The target, a DUF6483 family protein from Thermocaproicibacter melissae: MFYENDWVMRQINMLVQFAARVIFHKDTVEYDIEDESNLTDTDDLYLKIQKLLQEGKICEAEDLLFENRSDTEAYLTLALDFYQKLSKMSDEELEQHNFSRQEIYDGLKEVLFRFKGMPELPVEL

The starting binder, a nanobody: DVQLQASGGGSVQAGGSLRLSCVASQNIDRFIRMGWYRQVPGSQRERVALILRESPYYAGSVEGRFTISRDNAKNSIYLQMNNLKPEDSAVYYCRASSDNDYWGQGTQVTVSS

Co-folded model of the target and the binder:
């Protein structure tokens, strides 16, 4: 029923907040382009991902995120922003685009487990 | 460095089955994200199946027909493809992700009416 999705949603929110506080010392994170006249590689990735999401290509956006993985804080911010935005979509919207809340949770865990400098997560893989 | 060898493709009539294999040159225990992708010439490569450790995910077009699995003892992942349709014809590539991305060279699947 809907209770399993509510549980998964709480896990997603907890992991985002954990990373925000441990790595960034903030309550929330959101990706922002700091200088539009001098785009970084991560800014370019962000723009490509936002375009894919606007087109409903969620799996392709996630693939692009992982293909360009790095150990920078900018990348981690982008990845957290990405999964937060997906978590706000309805179950119907996610399913229509071949995605699910469980995949959000699993993908977020993978990002965090692979990030150098991340302390032990409060969840098991 | 890890090498992936995909095999098991071939020609089959619609409604038939094929089993693809992807063998890694090293232990696959360390790969969290492994999967199968396919590409038709002139089109973008699309994700068909993904296995995150033990959890499989499928494209809607293949759900219920395809099954991804992994066998760490054989350093392999598999794609069991049942009830094949002509639109499943493509080159199939396996992928494994850790600190780096690794791709197999592909295996051709051709499904005739």
């Amino acid at each position: 029923m809907f209770y399993e999705n509510d549980w998964v949603m709480r896990q997603i929110n907890m992991l985002v907040q954990f990373a925000a506080r441990v790595i960034f010392h903030k309550d929330t994170v959101e990706y922002d382009i700091e200088d539009e006249s001098n785009l970084t590689d991560t800014d370019d990735l962000y723009l490509k991902i936002q375009k894919l999401l606007q087109e409903g290509k969620i799996c392709e956006a996630e693939d692009l995120l992982f293909e360009n993985r790095s150990d920078t804080e900018a990348y981690l911010t982008l990845a957290l922003d990405f999964y937060q935005k997906l978590s706000k979509m309805s179950d119907e919207e996610l399913e229509q685009h071949n995605f699910s809340r469980q995949e959000i949770y699993d993908g977020l865990k993978e990002v965090l487990f692979r990030f150098k400098g991340m302390p032990e997560l409060p969840v098991e893989l | 460095d890890v090498q992936l060898q995909a095999s098991g493709g071939g020609s089959v009539q619609a409604g038939g089955s094929l089993r693809l294999s992807c063998v890694a040159s090293q232990n696959i225990d360390r790969f969290i994200r492994m999967g199968w992708y396919r590409q038709v010439p002139g089109s973008q490569r699309e994700r068909v199946a993904l296995i995150l450790r033990e959890s499989p995910y499928y494209a809607g077009s293949v759900e219920g027909r395809f099954t991804i699995s992994r066998d760490n003892a054989k350093n392999s992942i598999y794609l069991q493809m049942n009830n094949l349709k002509p639109e499943d014809s493509a080159v199939y590539y396996c992928r494994a992700s850790s600190d780096n991305d690794y791709w197999g060279q592909g295996t051709q699947v051709t499904v005739s009416s």

The site on the target is mostly helical and rich in acids: Glu62, Asp63, Glu67, Glu103, Asp106 and Glu110. Its helices also carry Cys59, Phe66, Gln102, Lys109, Phe113 and Arg114, while loops supply Arg69, Asn98 and Leu125. Numbering runs sequentially along each chain and follows no antibody scheme.

All structures and outcomes here are computed predictions, plausible but untested by experiment. Each step changes the template, meaning the best design so far.

## Step 1: Valine at 33

The binder's Arg33, in CDR1, forms salt bridges with the target's Glu62 and Glu110 and rests against Phe66. Is valine in place of Arg33 worth keeping?

Result: No, predicted binding declines sharply. No reliable pose emerges, probably because a short, neutral side chain cannot pair with either acid.

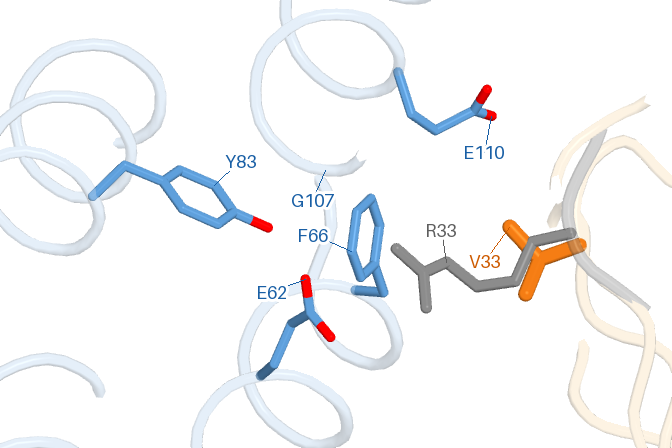
Valine (new, orange) in place of Arg33 (old, gray), with target residues, including Glu62, Phe66 and Glu110, in blue. In every panel, a dashed line is a polar contact in that particular model; the text counts only contacts that most of the models share.

## Step 2: Arginine at 57, leucine at 59

In CDR2, Tyr57 lies against the target's Gln102 and Glu103 and hydrogen-bonds to Asp106, while binder Ala59 grazes target Asn98. With arginine in place of Tyr57 and leucine in place of Ala59, would the binder lose grip?

Result: Yes, its predicted grip loosens, and its placement is uncertain. Losing the tyrosine's contacts may matter, but the two changes cannot be judged separately.

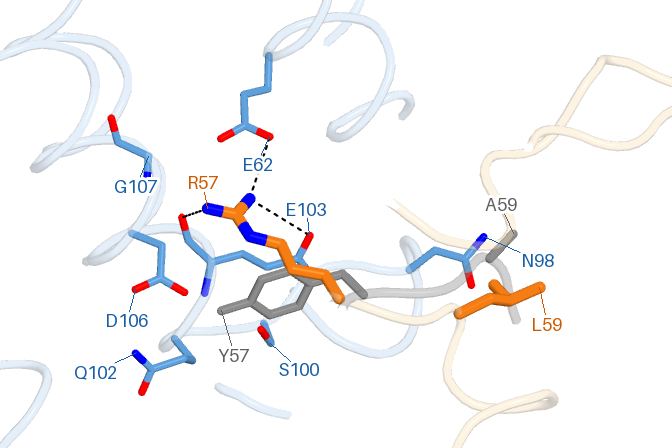
Arginine in place of Tyr57 and leucine in place of Ala59, near target Asn98, Gln102, Glu103 and Asp106.

## Step 3: Isoleucine at 33

Besides its two salt bridges, Arg33 touches the target's hydrophobic Phe66. Does isoleucine in place of Arg33 improve binding?

Result: No, modelled binding is far worse, with no dependable pose. A greasy side chain apparently cannot make up for the lost charge.

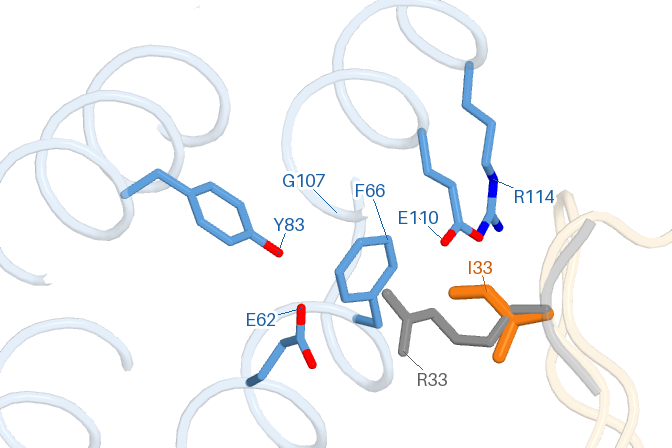
Isoleucine in place of Arg33, overlaid on the template's pose near target Glu62, Phe66 and Glu110.

## Step 4: Tyrosine at 33

Arg33 meets both an aromatic ring and two carboxylates on the target. Can tyrosine in place of Arg33 be regarded as beneficial?

Result: No, it is predicted to be highly detrimental. The binder finds no convincing position, which suggests that a hydroxyl is no substitute for a positive charge here.

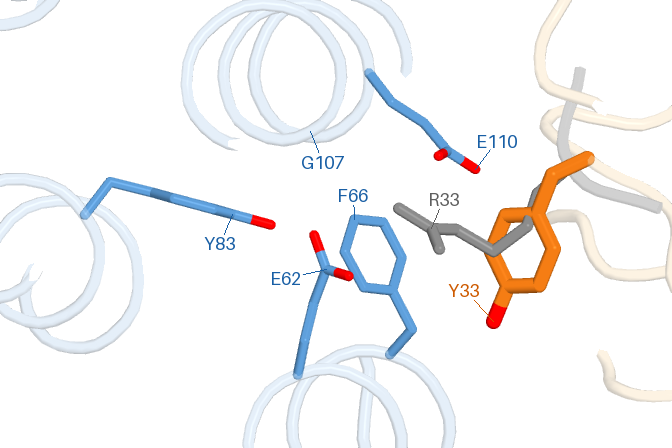
Tyrosine in place of Arg33, overlaid on the template's pose near target Glu62, Phe66 and Glu110.

## Step 5: Leucine at 33

Consider leucine in place of Arg33, the partner of target Glu62, Phe66 and Glu110. Does it affect binding?

Result: It seems to: computed binding weakens greatly, and the pose is unresolved. Leucine branches farther out than valine or isoleucine, so their branching near the backbone is unlikely to be the main problem.

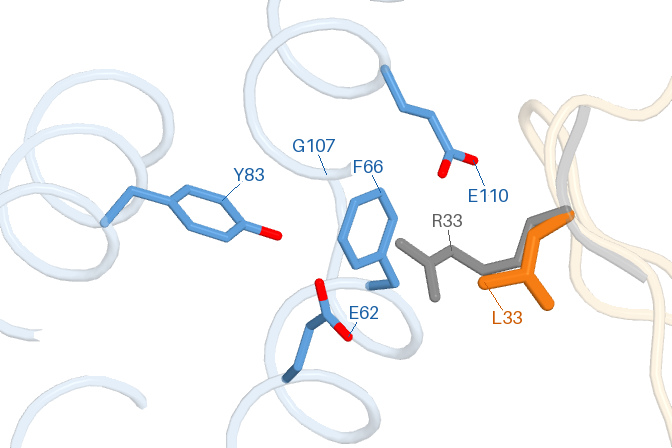
Leucine in place of Arg33, overlaid on the template's pose near target Glu62, Phe66 and Glu110.

## Step 6: Valine at 55

Ser55, in CDR2, only brushes the target's Asp106. Would valine in place of Ser55 be worth adopting?

Result: No, expected binding declines. There is no trustworthy pose to inspect, but a small hydroxyl plausibly suits a neighbouring carboxylate better than methyl groups do.

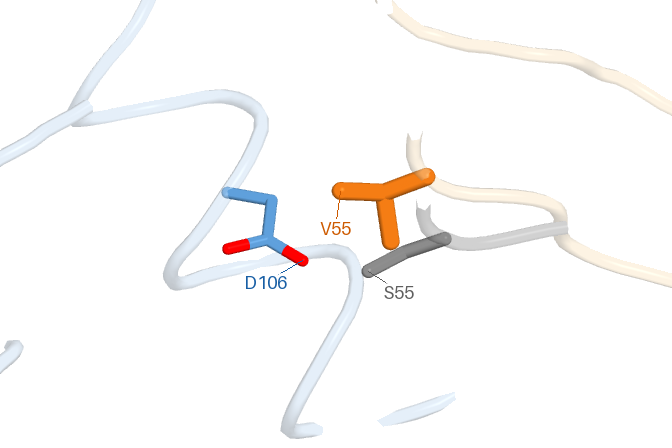
Valine in place of Ser55, beside target Asp106.

## Step 7: Tryptophan at 50

Leu50, in CDR2, hardly reaches the target's Glu103. Would tryptophan in place of Leu50 loosen the binder's grip?

Result: No, the predicted grip stays about the same. The indole lies against target Cys59 and Glu103 and hydrogen-bonds to the latter. Binder Ile32 also reaches target Arg114, and binder Arg47 pairs with target Asp63. These added contacts bring no clear gain, so the template keeps leucine.

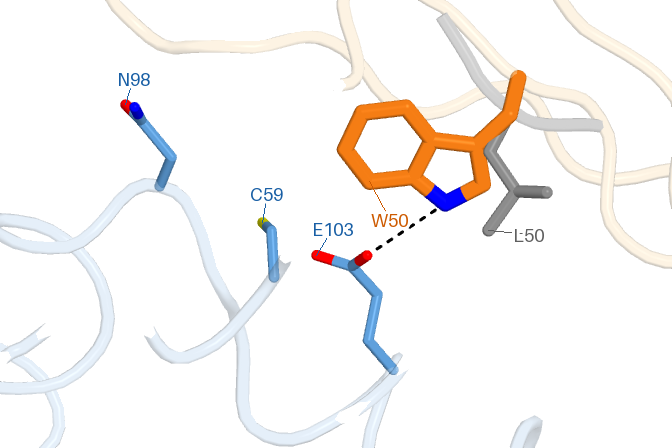
Tryptophan in place of Leu50, with target Cys59, Asn98 and Glu103.

## Step 8: Methionine at 57

Tyr57 covers the target's Gln102 and Glu103 and bonds to Asp106. Does methionine in place of Tyr57 improve binding?

Result: No, it makes predicted binding worse and leaves the pose in doubt. Methionine has neither a flat ring nor a hydroxyl, and either may be missed in this template.

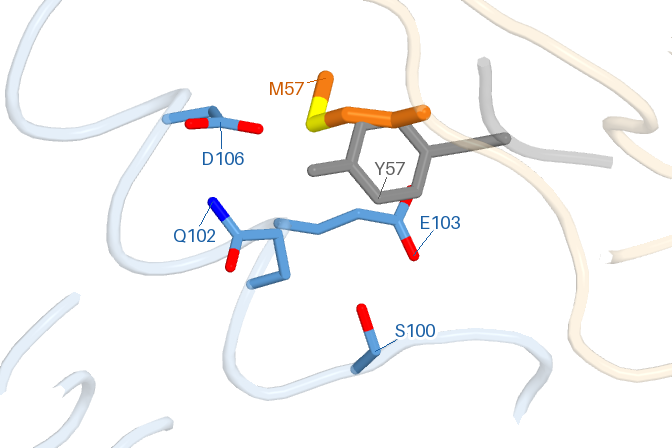
Methionine in place of Tyr57, with target Gln102, Glu103 and Asp106.

## Step 9: Aspartate at 95

Arg95, in CDR3, forms a salt bridge with the target's Asp63. Is aspartate in place of Arg95 beneficial for engaging the target?

Result: No, it is modelled as detrimental, with no settled pose. Reversing the charge probably turns attraction into repulsion.

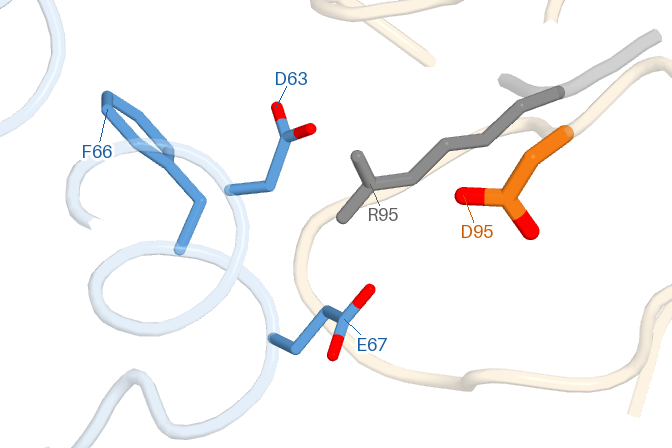
Aspartate in place of Arg95, with target Asp63, Phe66 and Glu67.

## Step 10: Arginine at 52

Leu52, in CDR2, leans on the target's Asp106. Does arginine in place of Leu52 affect binding?

Result: Apparently so: predicted binding weakens, and no clear pose appears. The charge looks suitable for the nearby acids, so perhaps the side chain is too long for the space.

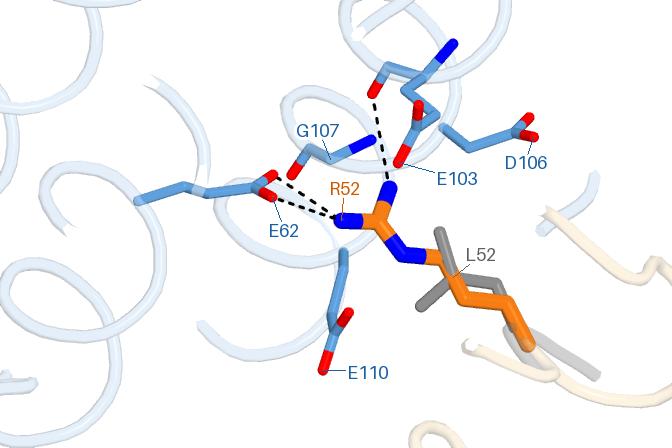
Arginine in place of Leu52, with target Glu103, Asp106 and Glu110.

## Step 11: Phenylalanine at 99

Asp99, in CDR3, lightly touches the target's Arg69 and Arg114. Would phenylalanine in place of Asp99 be worth keeping?

Result: No, computed binding declines, and the binder cannot be placed reliably. The acid may attract those arginines even without close contact.

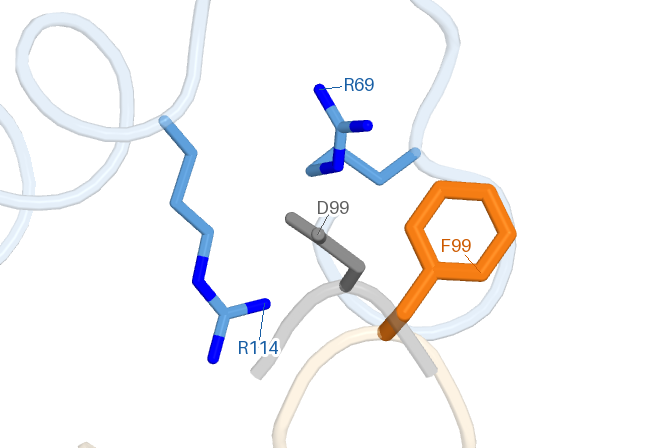
Phenylalanine in place of Asp99, with target Arg69 and Arg114.

## Step 12: Phenylalanine at 33

Arg33 sits against the target's Phe66 while bridging Glu62 and Glu110. With phenylalanine in place of Arg33, would the binder lose grip?

Result: Yes, its modelled grip loosens, again probably through lost charge. The drop is smaller than with the earlier replacements, and without a firm pose no contacts explain why.

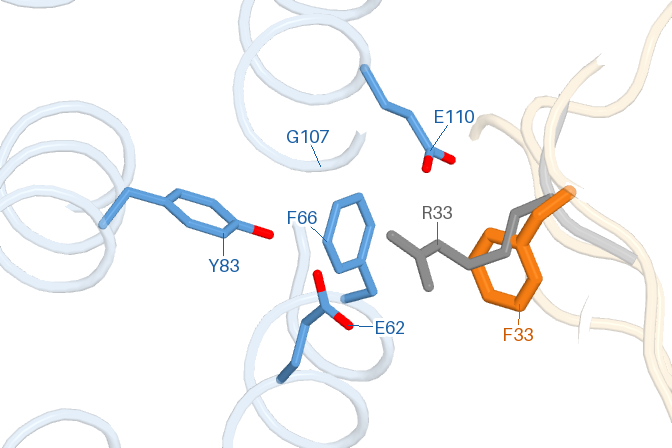
Phenylalanine in place of Arg33, overlaid on the template's pose near target Glu62, Phe66 and Glu110.

## Step 13: Aspartate at 98

Ser98, in CDR3, hydrogen-bonds through its backbone to the target's Arg114. Does aspartate in place of Ser98 improve binding?

Result: Yes, predicted binding improves. The new carboxylate forms a salt bridge with Arg114, the likely source of the gain. Asp98 joins the template.

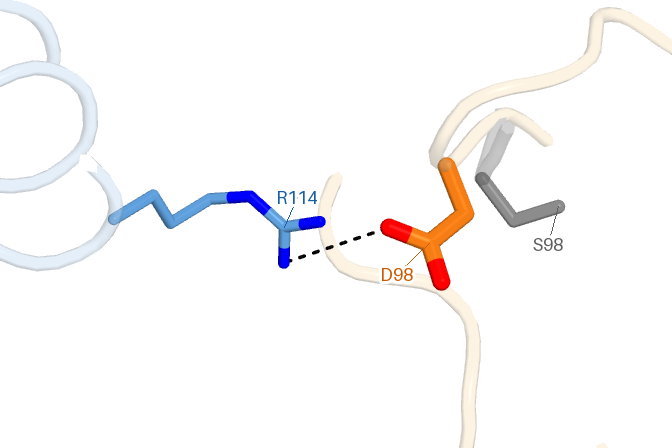
Aspartate in place of Ser98 beside target Arg114, with the old binder overlaid on the new pose.

## Step 14: Aspartate at 32

Ile32, in CDR1, rests on the target's Glu110. Can aspartate in place of Ile32 be counted as beneficial?

Result: No, it is predicted to be inconsequential. The aspartate forms a salt bridge with target Arg114 but sits against the like-charged Glu110, so the effects may cancel. Binder Leu52 also gains contact with that glutamate. The template keeps Ile32.

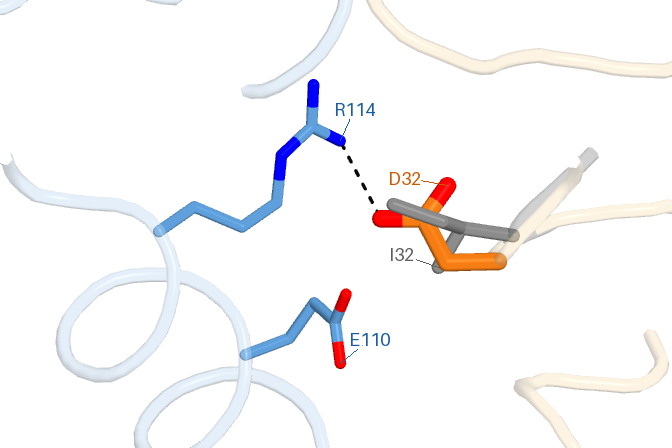
Aspartate in place of Ile32, with target Glu110 and Arg114.

## Step 15: Glutamate at 33

In the current template, Arg33 bridges the target's Glu62 and Asp63 and touches Phe66. Does glutamate in place of Arg33 affect binding?

Result: It seems to: expected binding weakens severely, and no credible pose remains. An acid set among acids is presumably repelled.

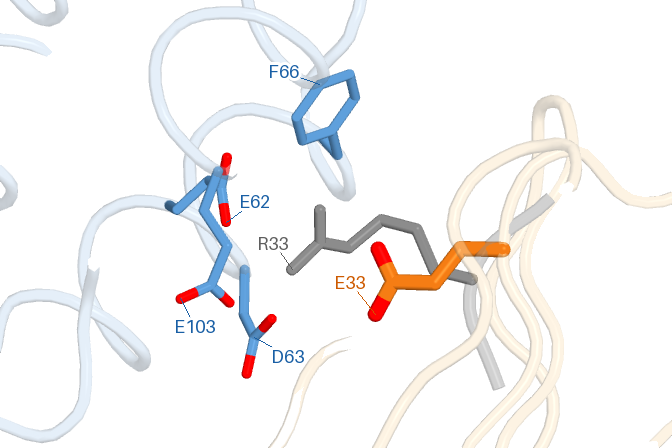
Glutamate in place of Arg33, with target Glu62, Asp63, Phe66 and Glu103.

## Step 16: Phenylalanine at 53

Arg53, in CDR2, forms a salt bridge with the target's Glu110 and contacts Leu125. Is phenylalanine in place of Arg53 worth adopting?

Result: Yes, predicted binding improves greatly. The ring nestles among target Asp106, Lys109, Glu110 and Leu125, and binder Tyr57 gains a hydrogen bond to the backbone of target Gln102. Charged side chains have nonpolar stems, and covering these along with the leucine probably outweighs the lost salt bridge. Phe53 enters the template.

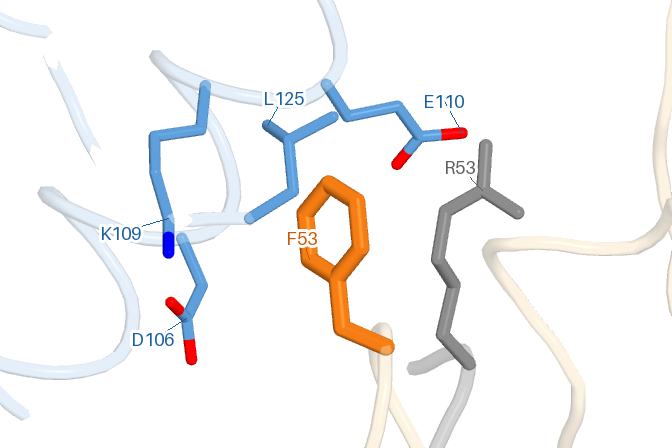
Phenylalanine in place of Arg53, with target Asp106, Lys109, Glu110 and Leu125.

## Step 17: Valine at 52, tyrosine at 97

Leu52 now touches the target's Asp106 and Glu110, while Ser97 in CDR3 has no steady partner. With valine in place of Leu52 and tyrosine in place of Ser97, would the binder lose grip?

Result: No, its predicted grip tightens, and both changes are carried forward. Val52 still touches target Asp106, while Tyr97 lies against target Phe66 and hydrogen-bonds to its backbone. Binder Arg30, Arg47 and Ser55 gain polar contacts with target Arg114, Asp63 and Asp106 respectively, though binder Asp98 loses a backbone bond to that arginine. The overall fit may be better, but neither change alone can be credited.

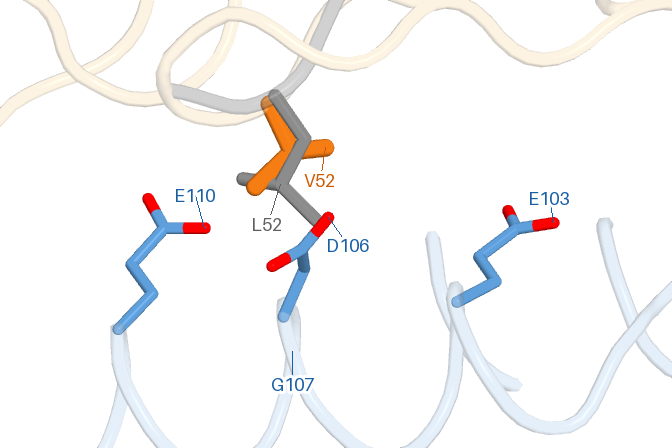
Valine in place of Leu52, with target Glu103, Asp106 and Glu110.

## Step 18: Serine at 57, glutamate at 97

Tyr57 engages the target's Gln102, Glu103 and Asp106, and binder Tyr97 engages target Phe66. Do serine in place of Tyr57 and glutamate in place of Tyr97 improve binding?

Result: No, the pair is computed to be roughly neutral, and the template stands. Ser57 hydrogen-bonds to target Glu103, while Glu97 scarcely meets target Phe66. Binder Phe53 and Ser55 gain contacts with target Phe113 and Gln102 respectively, and the backbone bond to target Arg114 passes from binder Arg30 to Asp98. These adjustments may offset the loss of both rings.

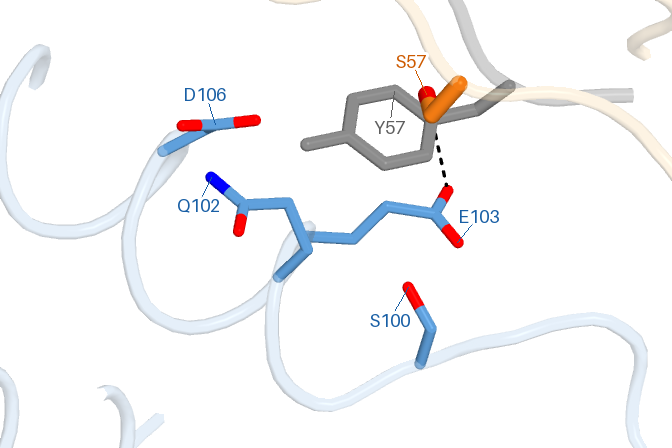
Serine in place of Tyr57, with target Gln102, Glu103 and Asp106.

## Step 19: Lysine at 33

Here Arg33 pairs with the target's Glu62 and Glu110 and rests on Phe66. Can lysine in place of Arg33 be regarded as beneficial?

Result: No, predicted binding barely changes, and arginine stays. Lysine loses the Glu62 bridge but keeps the Glu110 bridge and the Phe66 contact. Elsewhere, CDR3 gains contacts with target Arg69 and Arg114, while CDR1 lets go of the latter and binder Ser55 loses its bond to target Asp106. Since only lysine is tolerated among the replacements tried, positive charge appears to be what matters.

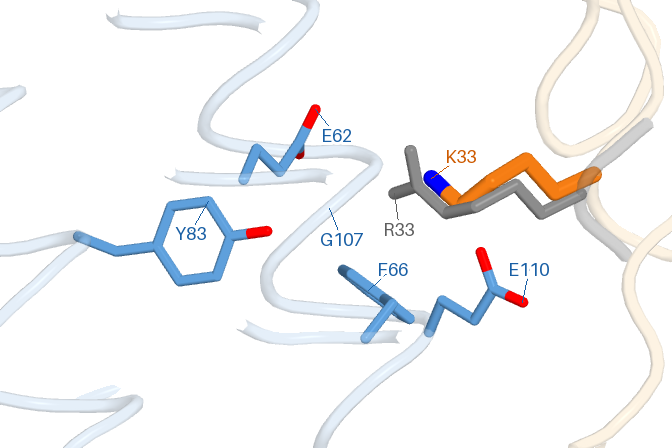
Lysine in place of Arg33, with target Glu62, Phe66 and Glu110.

## What does this target want?

The best design, predicted to bind far better than the start, carries Val52, Phe53, Tyr97 and Asp98: DVQLQASGGGSVQAGGSLRLSCVASQNIDRFIRMGWYRQVPGSQRERVALIVFESPYYAGSVEGRFTISRDNAKNSIYLQMNNLKPEDSAVYYCRAYDDNDYWGQGTQVTVSS

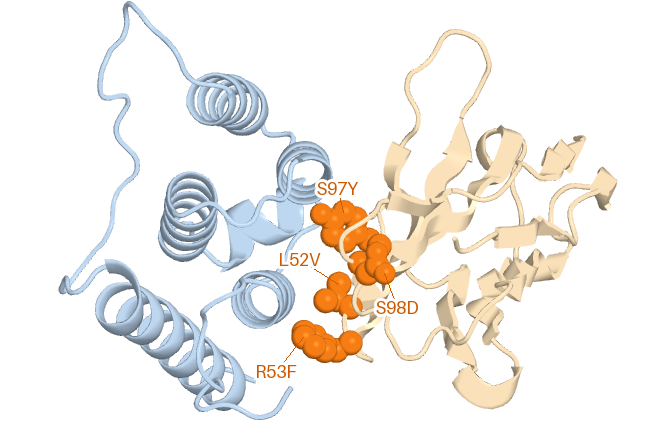
The final complex, with the target pale blue, the binder pale orange and the side chains that differ from the start as orange spheres.

The predictions favor positive charge facing the target's acids. Binder position 33 is the most demanding, accepting arginine or lysine. Arg95 pairs with target Glu67 in the final model. Framework Arg47 and Tyr37, never varied, both engage target Asp63. Toward the target's Arg69 and Arg114 the preference reverses, favoring aspartate at binder positions 98 and 99, although the Asp98 salt bridge does not persist in the final model.

For packing, the predictions favor phenylalanine at binder position 53, against target Lys109, Glu110 and Leu125, and valine at 52 together with tyrosine at 97. Hydroxyl-bearing side chains suit 55 and 57, though serine at 57 is tested only alongside another change.

They disfavor neutral or acidic residues at 33, an acid at 95, arginine at 52, valine at 55, methionine at 57 and phenylalanine at 99. Even on this acidic surface, an arginine is not always the best choice, and extra contacts do not always improve predicted binding.